# Designing a nanobody against a Dulem virus 194 nonstructural protein

Target, a nonstructural protein of Dulem virus 194 (possibly one domain): MSNLYVFRDTVSGNTGDVFQAANDAVMRRSCTRSLASASPEIAHDTVVLCIGTLEFDVDNVPIVRSSPPRIALSGSSPDVDLVRDQLMREANRYLFNDGGVDDEA

Starting nanobody binder, numbered sequentially rather than by an antibody scheme: QVQLQESGGGLVQAGGSLRLSCAASGNFFVPYLMGWYRQAPGKEREFVAAIDYDGDTYYADSVKGRFTISRDNAKNTVYLQMNSLKPEDTAVYYCASILDKYWGQGTQVTVSS

Structure prediction before any mutation:
Amino acid sequence: MSNLYVFRDTVSGNTGDVFQAANDAVMRRSCTRSLASASPEIAHDTVVLCIGTLEFDVDNVPIVRSSPPRIALSGSSPDVDLVRDQLMREANRYLFNDGGVDDEA
Amino acid sequence: QVQLQESGGGLVQAGGSLRLSCAASGNFFVPYLMGWYRQAPGKEREFVAAIDYDGDTYYADSVKGRFTISRDNAKNTVYLQMNSLKPEDTAVYYCASILDKYWGQGTQVTVSS
């Protein structure tokens, strides 16, 4: 069973594609990095909503169960700025100097 | 997912100039850190220049003073002005959304002596 999430721009009302994570902790780790990679103005106006769960029945068929949307992460969290600073330090140390990026996507 | 489209490559004589463009589209977010990498035949890909959303710029030593990176956040586009080009600048130039680790398909720049 995993949770289903979307990004939502609280100013425009725009939503992104649905994605899954095992739980909020896994989602927050990944999404904080995504928000840190974005412009601060956009990130600050963005939340991650949990909109339901994905389960598998006895035949391994996926079943989506919707739930009332709840905010699971805010892009205004101070952790976003901290992670951005970390990513920029890593980029300066390893990515800007000869050889560029060697990580997978 | 970010879609990156490079343009402006081509053939130019040594001492000449070119301006590369990279338009970013199809993403939920405006990327914080954009830049350019290049790869010459038989060499590893190397960093060229980067610019963040605040306008701070970063350059490889080999291009400082000759190349200028700029960005237009309204158009979600990044530019690389390349002046005083040398044959050793010959490479495929890749636009990148660096913190996302996304790359364009690249544009060829060839500097003849």

All structures and binding effects here come from computation, not experiment.

## Round 1: Y53→K and I98→E

Binder Y53 lies against target S39 and P40 and hydrogen-bonds to E41, while binder I98 touches target L95. What happens when both become charged?

Prediction: The variant binds much more weakly and has no reliable pose. Lysine might suit E41, but glutamate probably makes a poor neighbor for nonpolar L95; their effects cannot be separated.

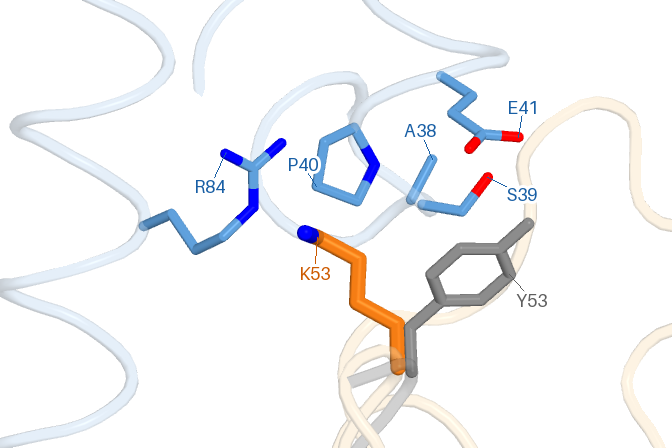
Y53→K laid onto the earlier pose near target S39, P40 and E41, with the old side chain gray, the new orange and target residues blue. Only one of the repeated predictions is pictured each time, with dashes for its possible hydrogen bonds; only those that persist from model to model count as bonds in the text.

## Round 2: L33→V

Binder L33 touches target M88 and F96. Does a shorter side chain matter?

Prediction: Binding is about unchanged. Valine loses F96 but keeps M88, perhaps enough in this pose. The starting design remains the running best.

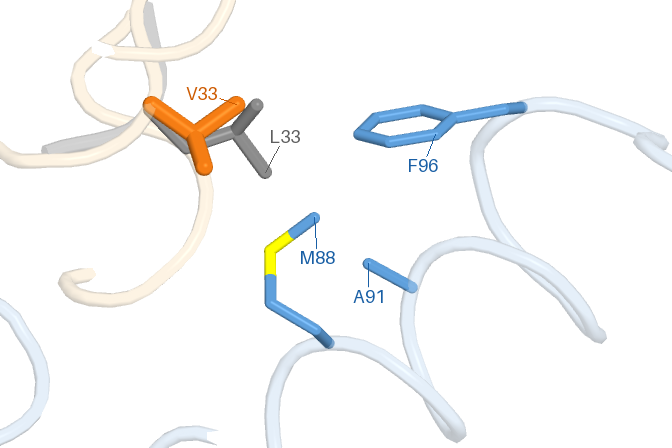
L33→V near target M88 and F96.

## Round 3: F28→T and F29→L

In the binder's CDR1 loop, F28 covers target F7–D9 and N14–G16, and F29 meets F7, L35, A38, I42 and T46. What follows from removing both rings?

Prediction: This pair binds more tightly and becomes the running best. T28 retains target N14 and T15, while L29 keeps most of the hydrophobic patch. The pose shifts, adding hydrogen bonds from binder Q1 to target S30 and S34, and between the backbones of binder G26 and target D17. Smaller side chains may permit this seating.

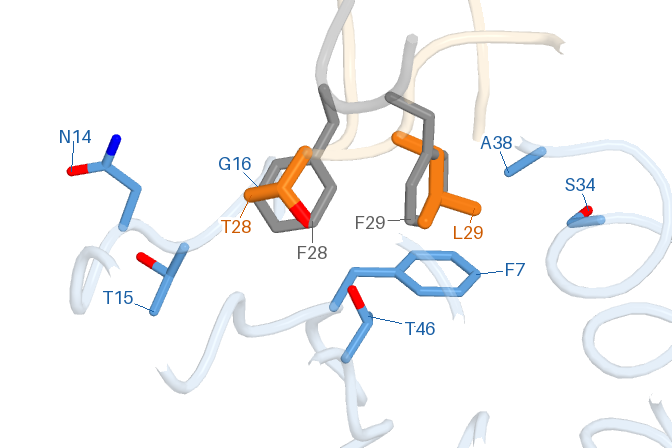
F28→T and F29→L near target F7, N14, T15 and T46.

## Round 4: P31→L and L33→V

Binder P31 grazes target S37–S39, and L33 now rests against target L95. How do leucine and valine fare here?

Prediction: Binding weakens. L31 gains nothing, V33 loses L95, and binder L99 loses its backbone hydrogen bond to target R33. Proline may have been shaping the loop.

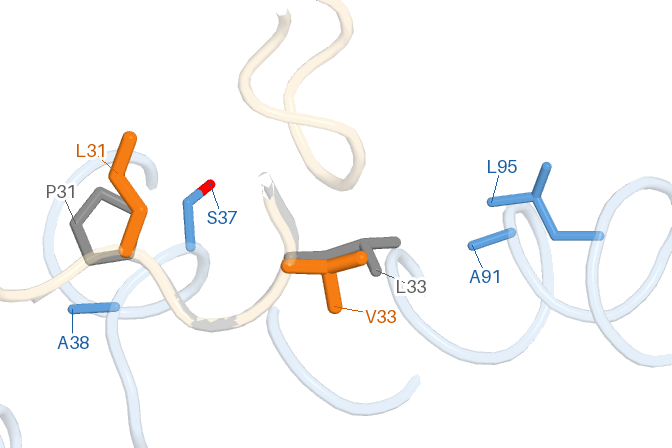
P31→L and L33→V near target S37, A38 and L95.

## Round 5: L29→V

Binder L29 sits among target F7, S34, L35, A38 and T46. Can valine do the same job?

Prediction: Much weaker binding results, with no dependable pose. Valine is shorter and branches nearer the backbone, so it probably cannot fill this site.

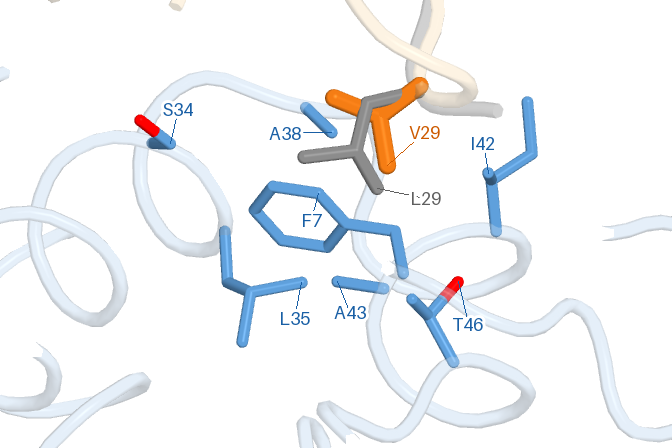
L29→V among target F7, L35, A38 and T46.

## Round 6: N27→D, Y32→F and Y58→A

Binder N27 touches target F7. Binder Y32 bonds to the backbone of target S37 and touches A38, S39 and M88; binder Y58 meets target L95 and F96. What do these mutations do together?

Prediction: The design binds more weakly. D27 keeps F7 and F32 keeps most of its partners, but A58 loses contact, as does the bond from binder Q1 to target S34. Any of the mutations could be responsible.

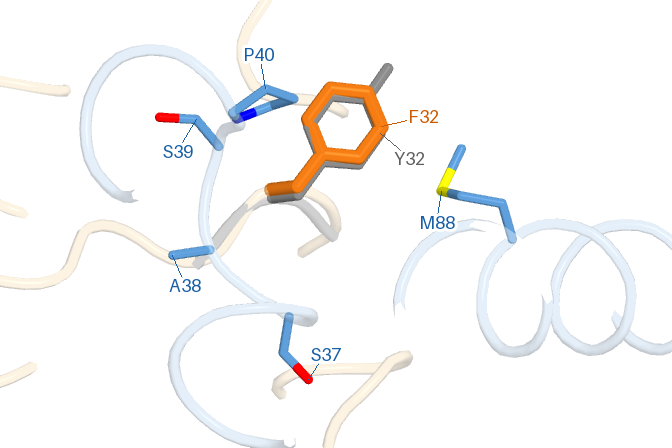
Y32→F near target S37, S39 and M88.

## Round 7: T28→D, L29→G and P31→H

Binder T28 touches target N14 and T15, L29 fills the site beside target F7, and P31 skims target S37–S39. How does remaking this stretch turn out?

Prediction: Weaker binding follows. G29 loses its contacts, D28 and H31 only brush the target, and the shifted pose drops the hydrogen bonds of binder Q1 and G26. Emptying the hydrophobic site is a plausible cause.

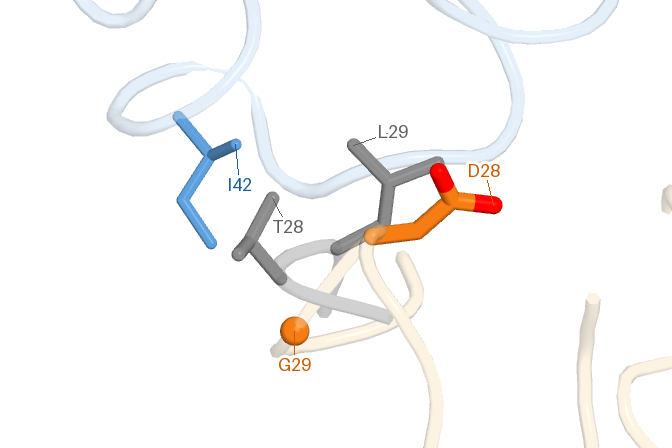
L29→G and T28→D near target I42, with the old binder laid onto the new pose.

## Round 8: G26→S, T28→Q and Y53→K

Binder G26 pairs with the backbone of target D17, T28 touches target N14 and T15, and Y53 meets target S39 and I42. Do these polar replacements help?

Prediction: This combination binds more weakly. Q28 bonds to the backbone of target N14, but S26 loses D17, K53 retains only S39, and binder Q1 loses its hydrogen bonds. The loop may need glycine's flexibility.

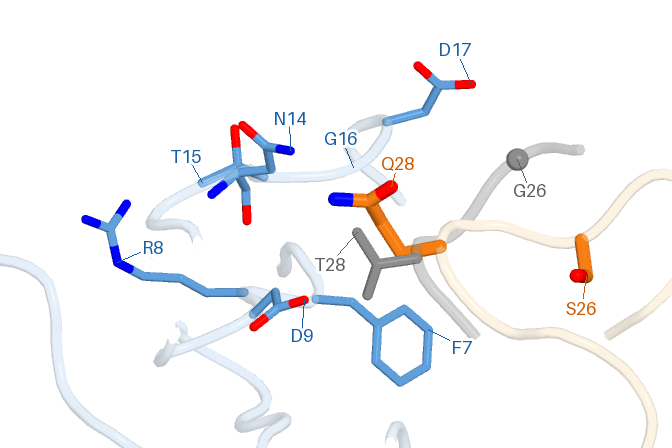
T28→Q and G26→S near target N14, T15 and D17.

## Round 9: V30→I, L33→F and D52→N

Binder V30 bonds to the backbone of target S39 and touches I42. Binder L33 meets target L95, while binder D52 has no lasting contact. What comes of more bulk and less charge?

Prediction: Binding tightens, giving a new running best. I30 keeps valine's contacts, F33 adds target M88 and A91, and N52 stays clear. Broader hydrophobic contact may help, though no mutation is isolated.

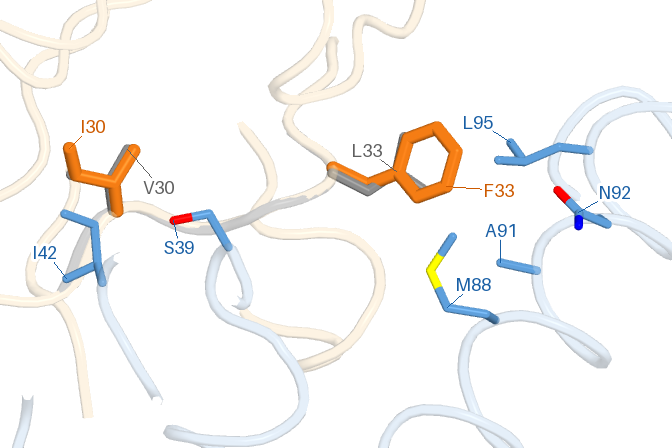
L33→F and V30→I near target I42, M88, A91 and L95.

## Round 10: Y32→N and Y58→F

Binder Y32 bonds to the backbone of target S37 and touches S39 and M88; binder Y58 meets target F96. Are these tyrosines replaceable?

Prediction: The variant binds far more weakly. F58 still meets F96, and N32 keeps the backbone bond but loses M88. That suggests a role for the ring at 32, though Y58's hydroxyl could also matter.

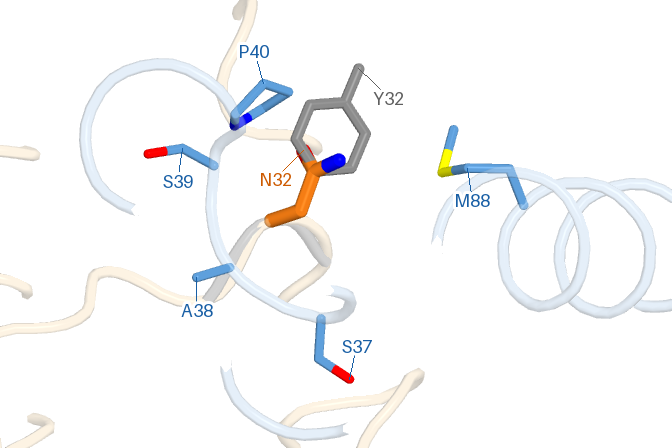
Y32→N near target S37, S39 and M88.

## Round 11: Y32→N, Y53→T and L99→T

Binder Y32 spans target S37, S39 and M88, and Y53 hydrogen-bonds to target E41. In CDR3, binder L99 touches target S37 and L87, its backbone bonding to R33. Will small polar residues serve?

Prediction: Binding is far weaker, and the pose is uncertain. Shrinking all three probably removes too much packing surface.

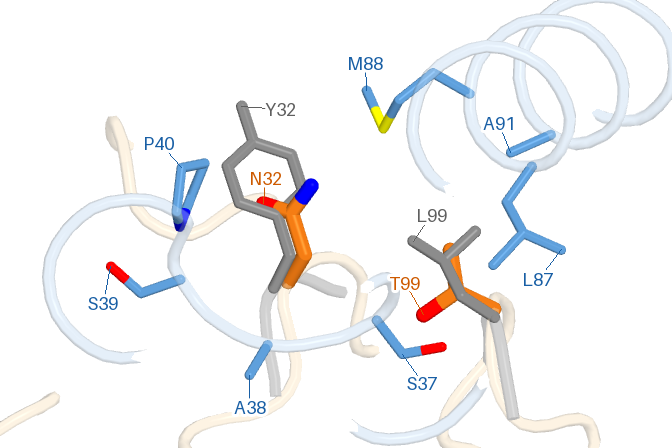
L99→T and Y32→N near target S37, L87 and M88.

## Round 12: G26→S, L29→F and I98→V

Binder G26 pairs with target D17, L29 occupies the site by target F7 and L35, and I98 touches target Y94. How does phenylalanine's return fare in this company?

Prediction: The design binds much more weakly, without a trustworthy pose. F29 may crowd the shifted interface, but either accompanying mutation could contribute.

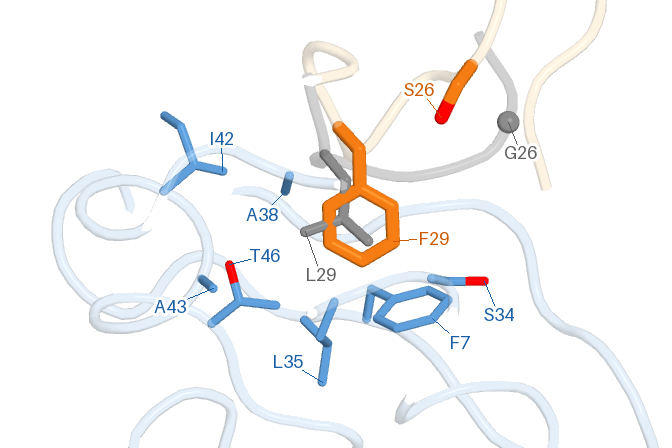
L29→F and G26→S near target F7, L35 and T46.

## Round 13: Y58→K

In CDR2, binder Y58 lies against target F96. What does lysine do in its place?

Prediction: It binds more tightly and joins the running best. K58 lies along target L95 and hydrogen-bonds to its backbone. Lysine seems to suit this helix end, offering a nonpolar stem and an amine for an exposed carbonyl.

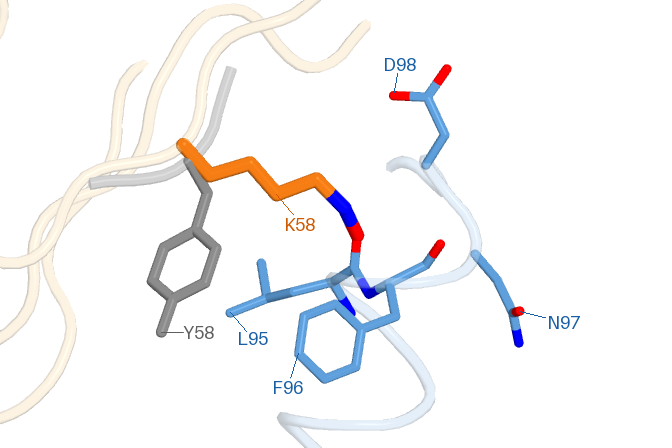
Y58→K near target L95 and F96.

## Round 14: I30→Y, K58→E and L99→A

Binder I30 meets target S39 and I42, K58 bonds to target L95, and L99 touches target S37 and L87. What is the effect of replacing all three?

Prediction: Binding weakens sharply, and no convincing pose emerges. Glutamate cannot donate lysine's hydrogen bond, alanine offers little surface, and tyrosine may crowd; each could contribute.

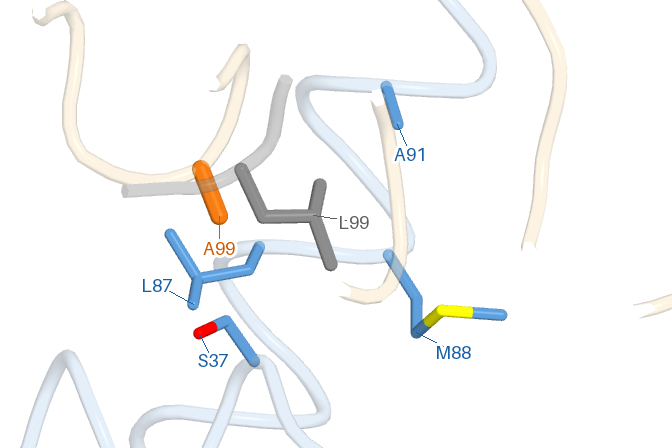
L99→A near target S37 and L87.

## Round 15: T28→F

Binder T28 touches target D9, N14 and T15. What if the original ring comes back?

Prediction: The variant binds more weakly. F28 adds target F7, R8, I42 and T46, but binder N27 loses F7 and binder Q1 loses its bond to target S34. The ring apparently displaces its neighbors, so broader contact need not be better.

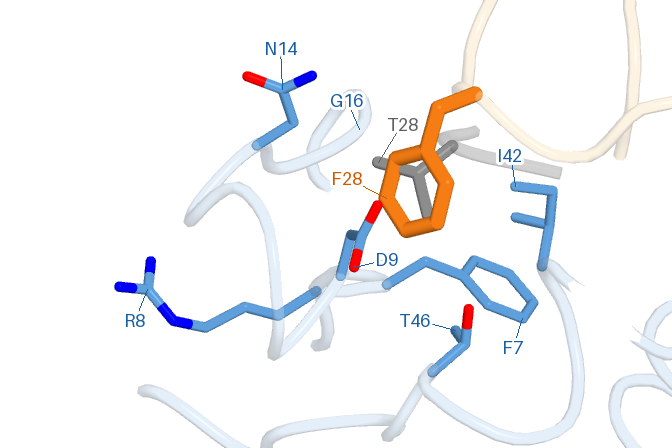
T28→F near target F7, D9, N14 and I42.

## Round 16: D100→R

Binder D100 touches target R33 and S37, with a backbone hydrogen bond to S37. Does its charge matter?

Prediction: Reversing it weakens binding. R100 touches target S34 and S37 but loses R33 and the hydrogen bond, plausibly because the arginines repel.

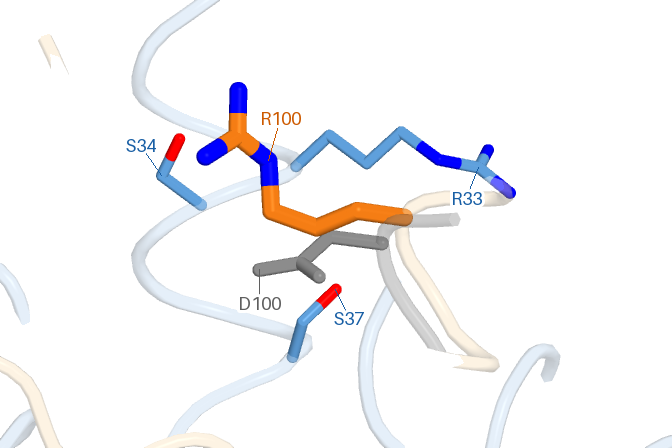
D100→R near target R33, S34 and S37.

## Round 17: L99→I

Binder L99 bonds to target R33 through its backbone and touches S37 and L87. Is its isomer equivalent?

Prediction: Isoleucine binds more weakly. It keeps those contacts and adds target A91, but binder D100 loses its backbone bond to S37. Branching near the backbone may disturb the loop.

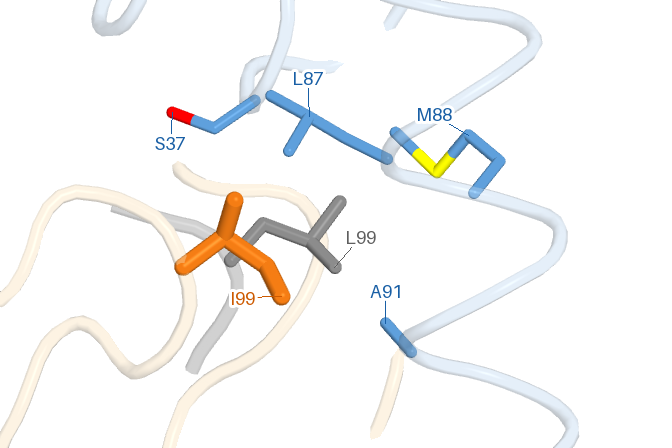
L99→I near target S37, L87 and A91.

## Round 18: F33→L, T57→Y and Y102→K

Binder F33 touches target M88, A91 and L95. Binder T57 makes no stable contact, and binder Y102 skims target S34. How does this trio fare?

Prediction: Tighter binding makes it the running best. L33 trades M88 for target Y94, Y57 brushes L95, and K102 stays clear. Binder L29 gains target A43, and binder Y32 gains A38 and A91, though some hydrogen bonds disappear. Closer seating may explain the gain, but no single mutation can be credited.

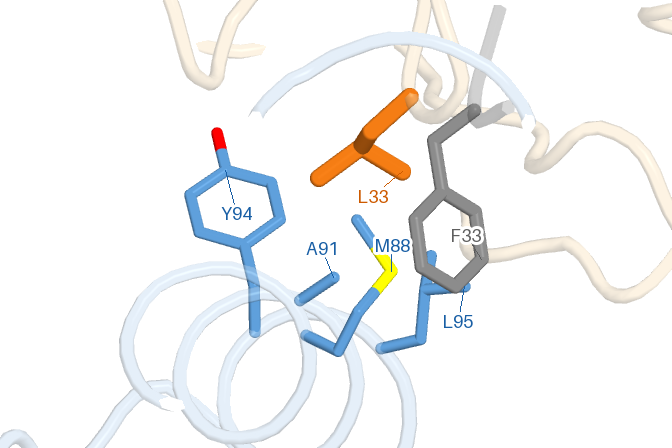
F33→L near target M88, A91, Y94 and L95.

## Round 19: P31→F

Binder P31 only brushes target S37 and A38. Is there room for a ring?

Prediction: The design binds much more weakly. F31 meets target S34 and S37, but binder Q1, L29 and Y32 lose S34, A43 and A38, respectively. As with leucine and histidine, replacing proline may unsettle the loop.

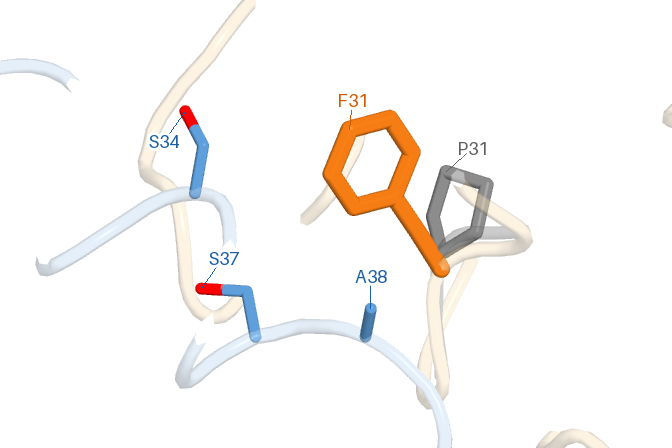
P31→F near target S34, S37 and A38.

## What this target wants from a binder

The overall best comes from round 18 and is predicted to bind much more tightly than the start. It carries F28→T, F29→L, V30→I, D52→N, T57→Y, Y58→K and Y102→K.

Final binder: QVQLQESGGGLVQAGGSLRLSCAASGNTLIPYLMGWYRQAPGKEREFVAAINYDGDYKYADSVKGRFTISRDNAKNTVYLQMNSLKPEDTAVYYCASILDKKWGQGTQVTVSS

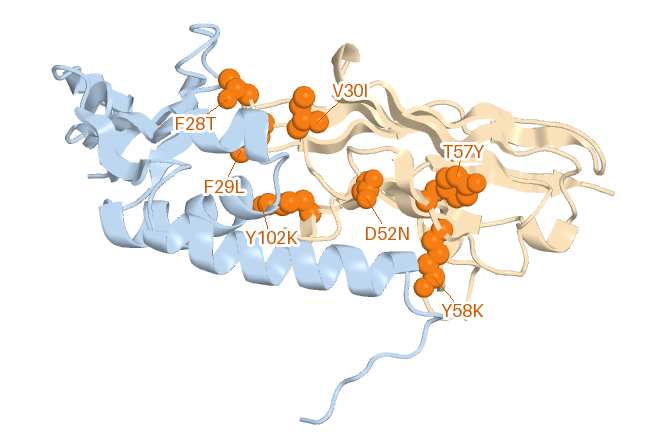
The final complex, with the target pale blue, the binder pale orange and side chains that differ from the start as orange spheres.

The predictions favor a compact CDR1, with threonine at 28, leucine at 29 filling the site around target F7, L35 and T46, and proline at 31. Binder G26, I30 and Y32 pair with the backbones of target D17, S39 and S37, while binder Q1 bonds to target S30 and S34.

Along the target helix from L87 to L95, they favor nonpolar surface from binder Y32, L33, I98 and L99, with lysine at 58 reaching the backbone at its end. Binder Y53 supplies a hydrogen bond to target E41, and acidic binder D100 suits target R33.

The mutations to avoid, most clearly because they were tried alone, are a ring at binder position 28 or 31, valine at 29, isoleucine at 99 and arginine at 100. Against this target, preserving the loops' fit and hydrogen bonds appears to matter more than adding contact.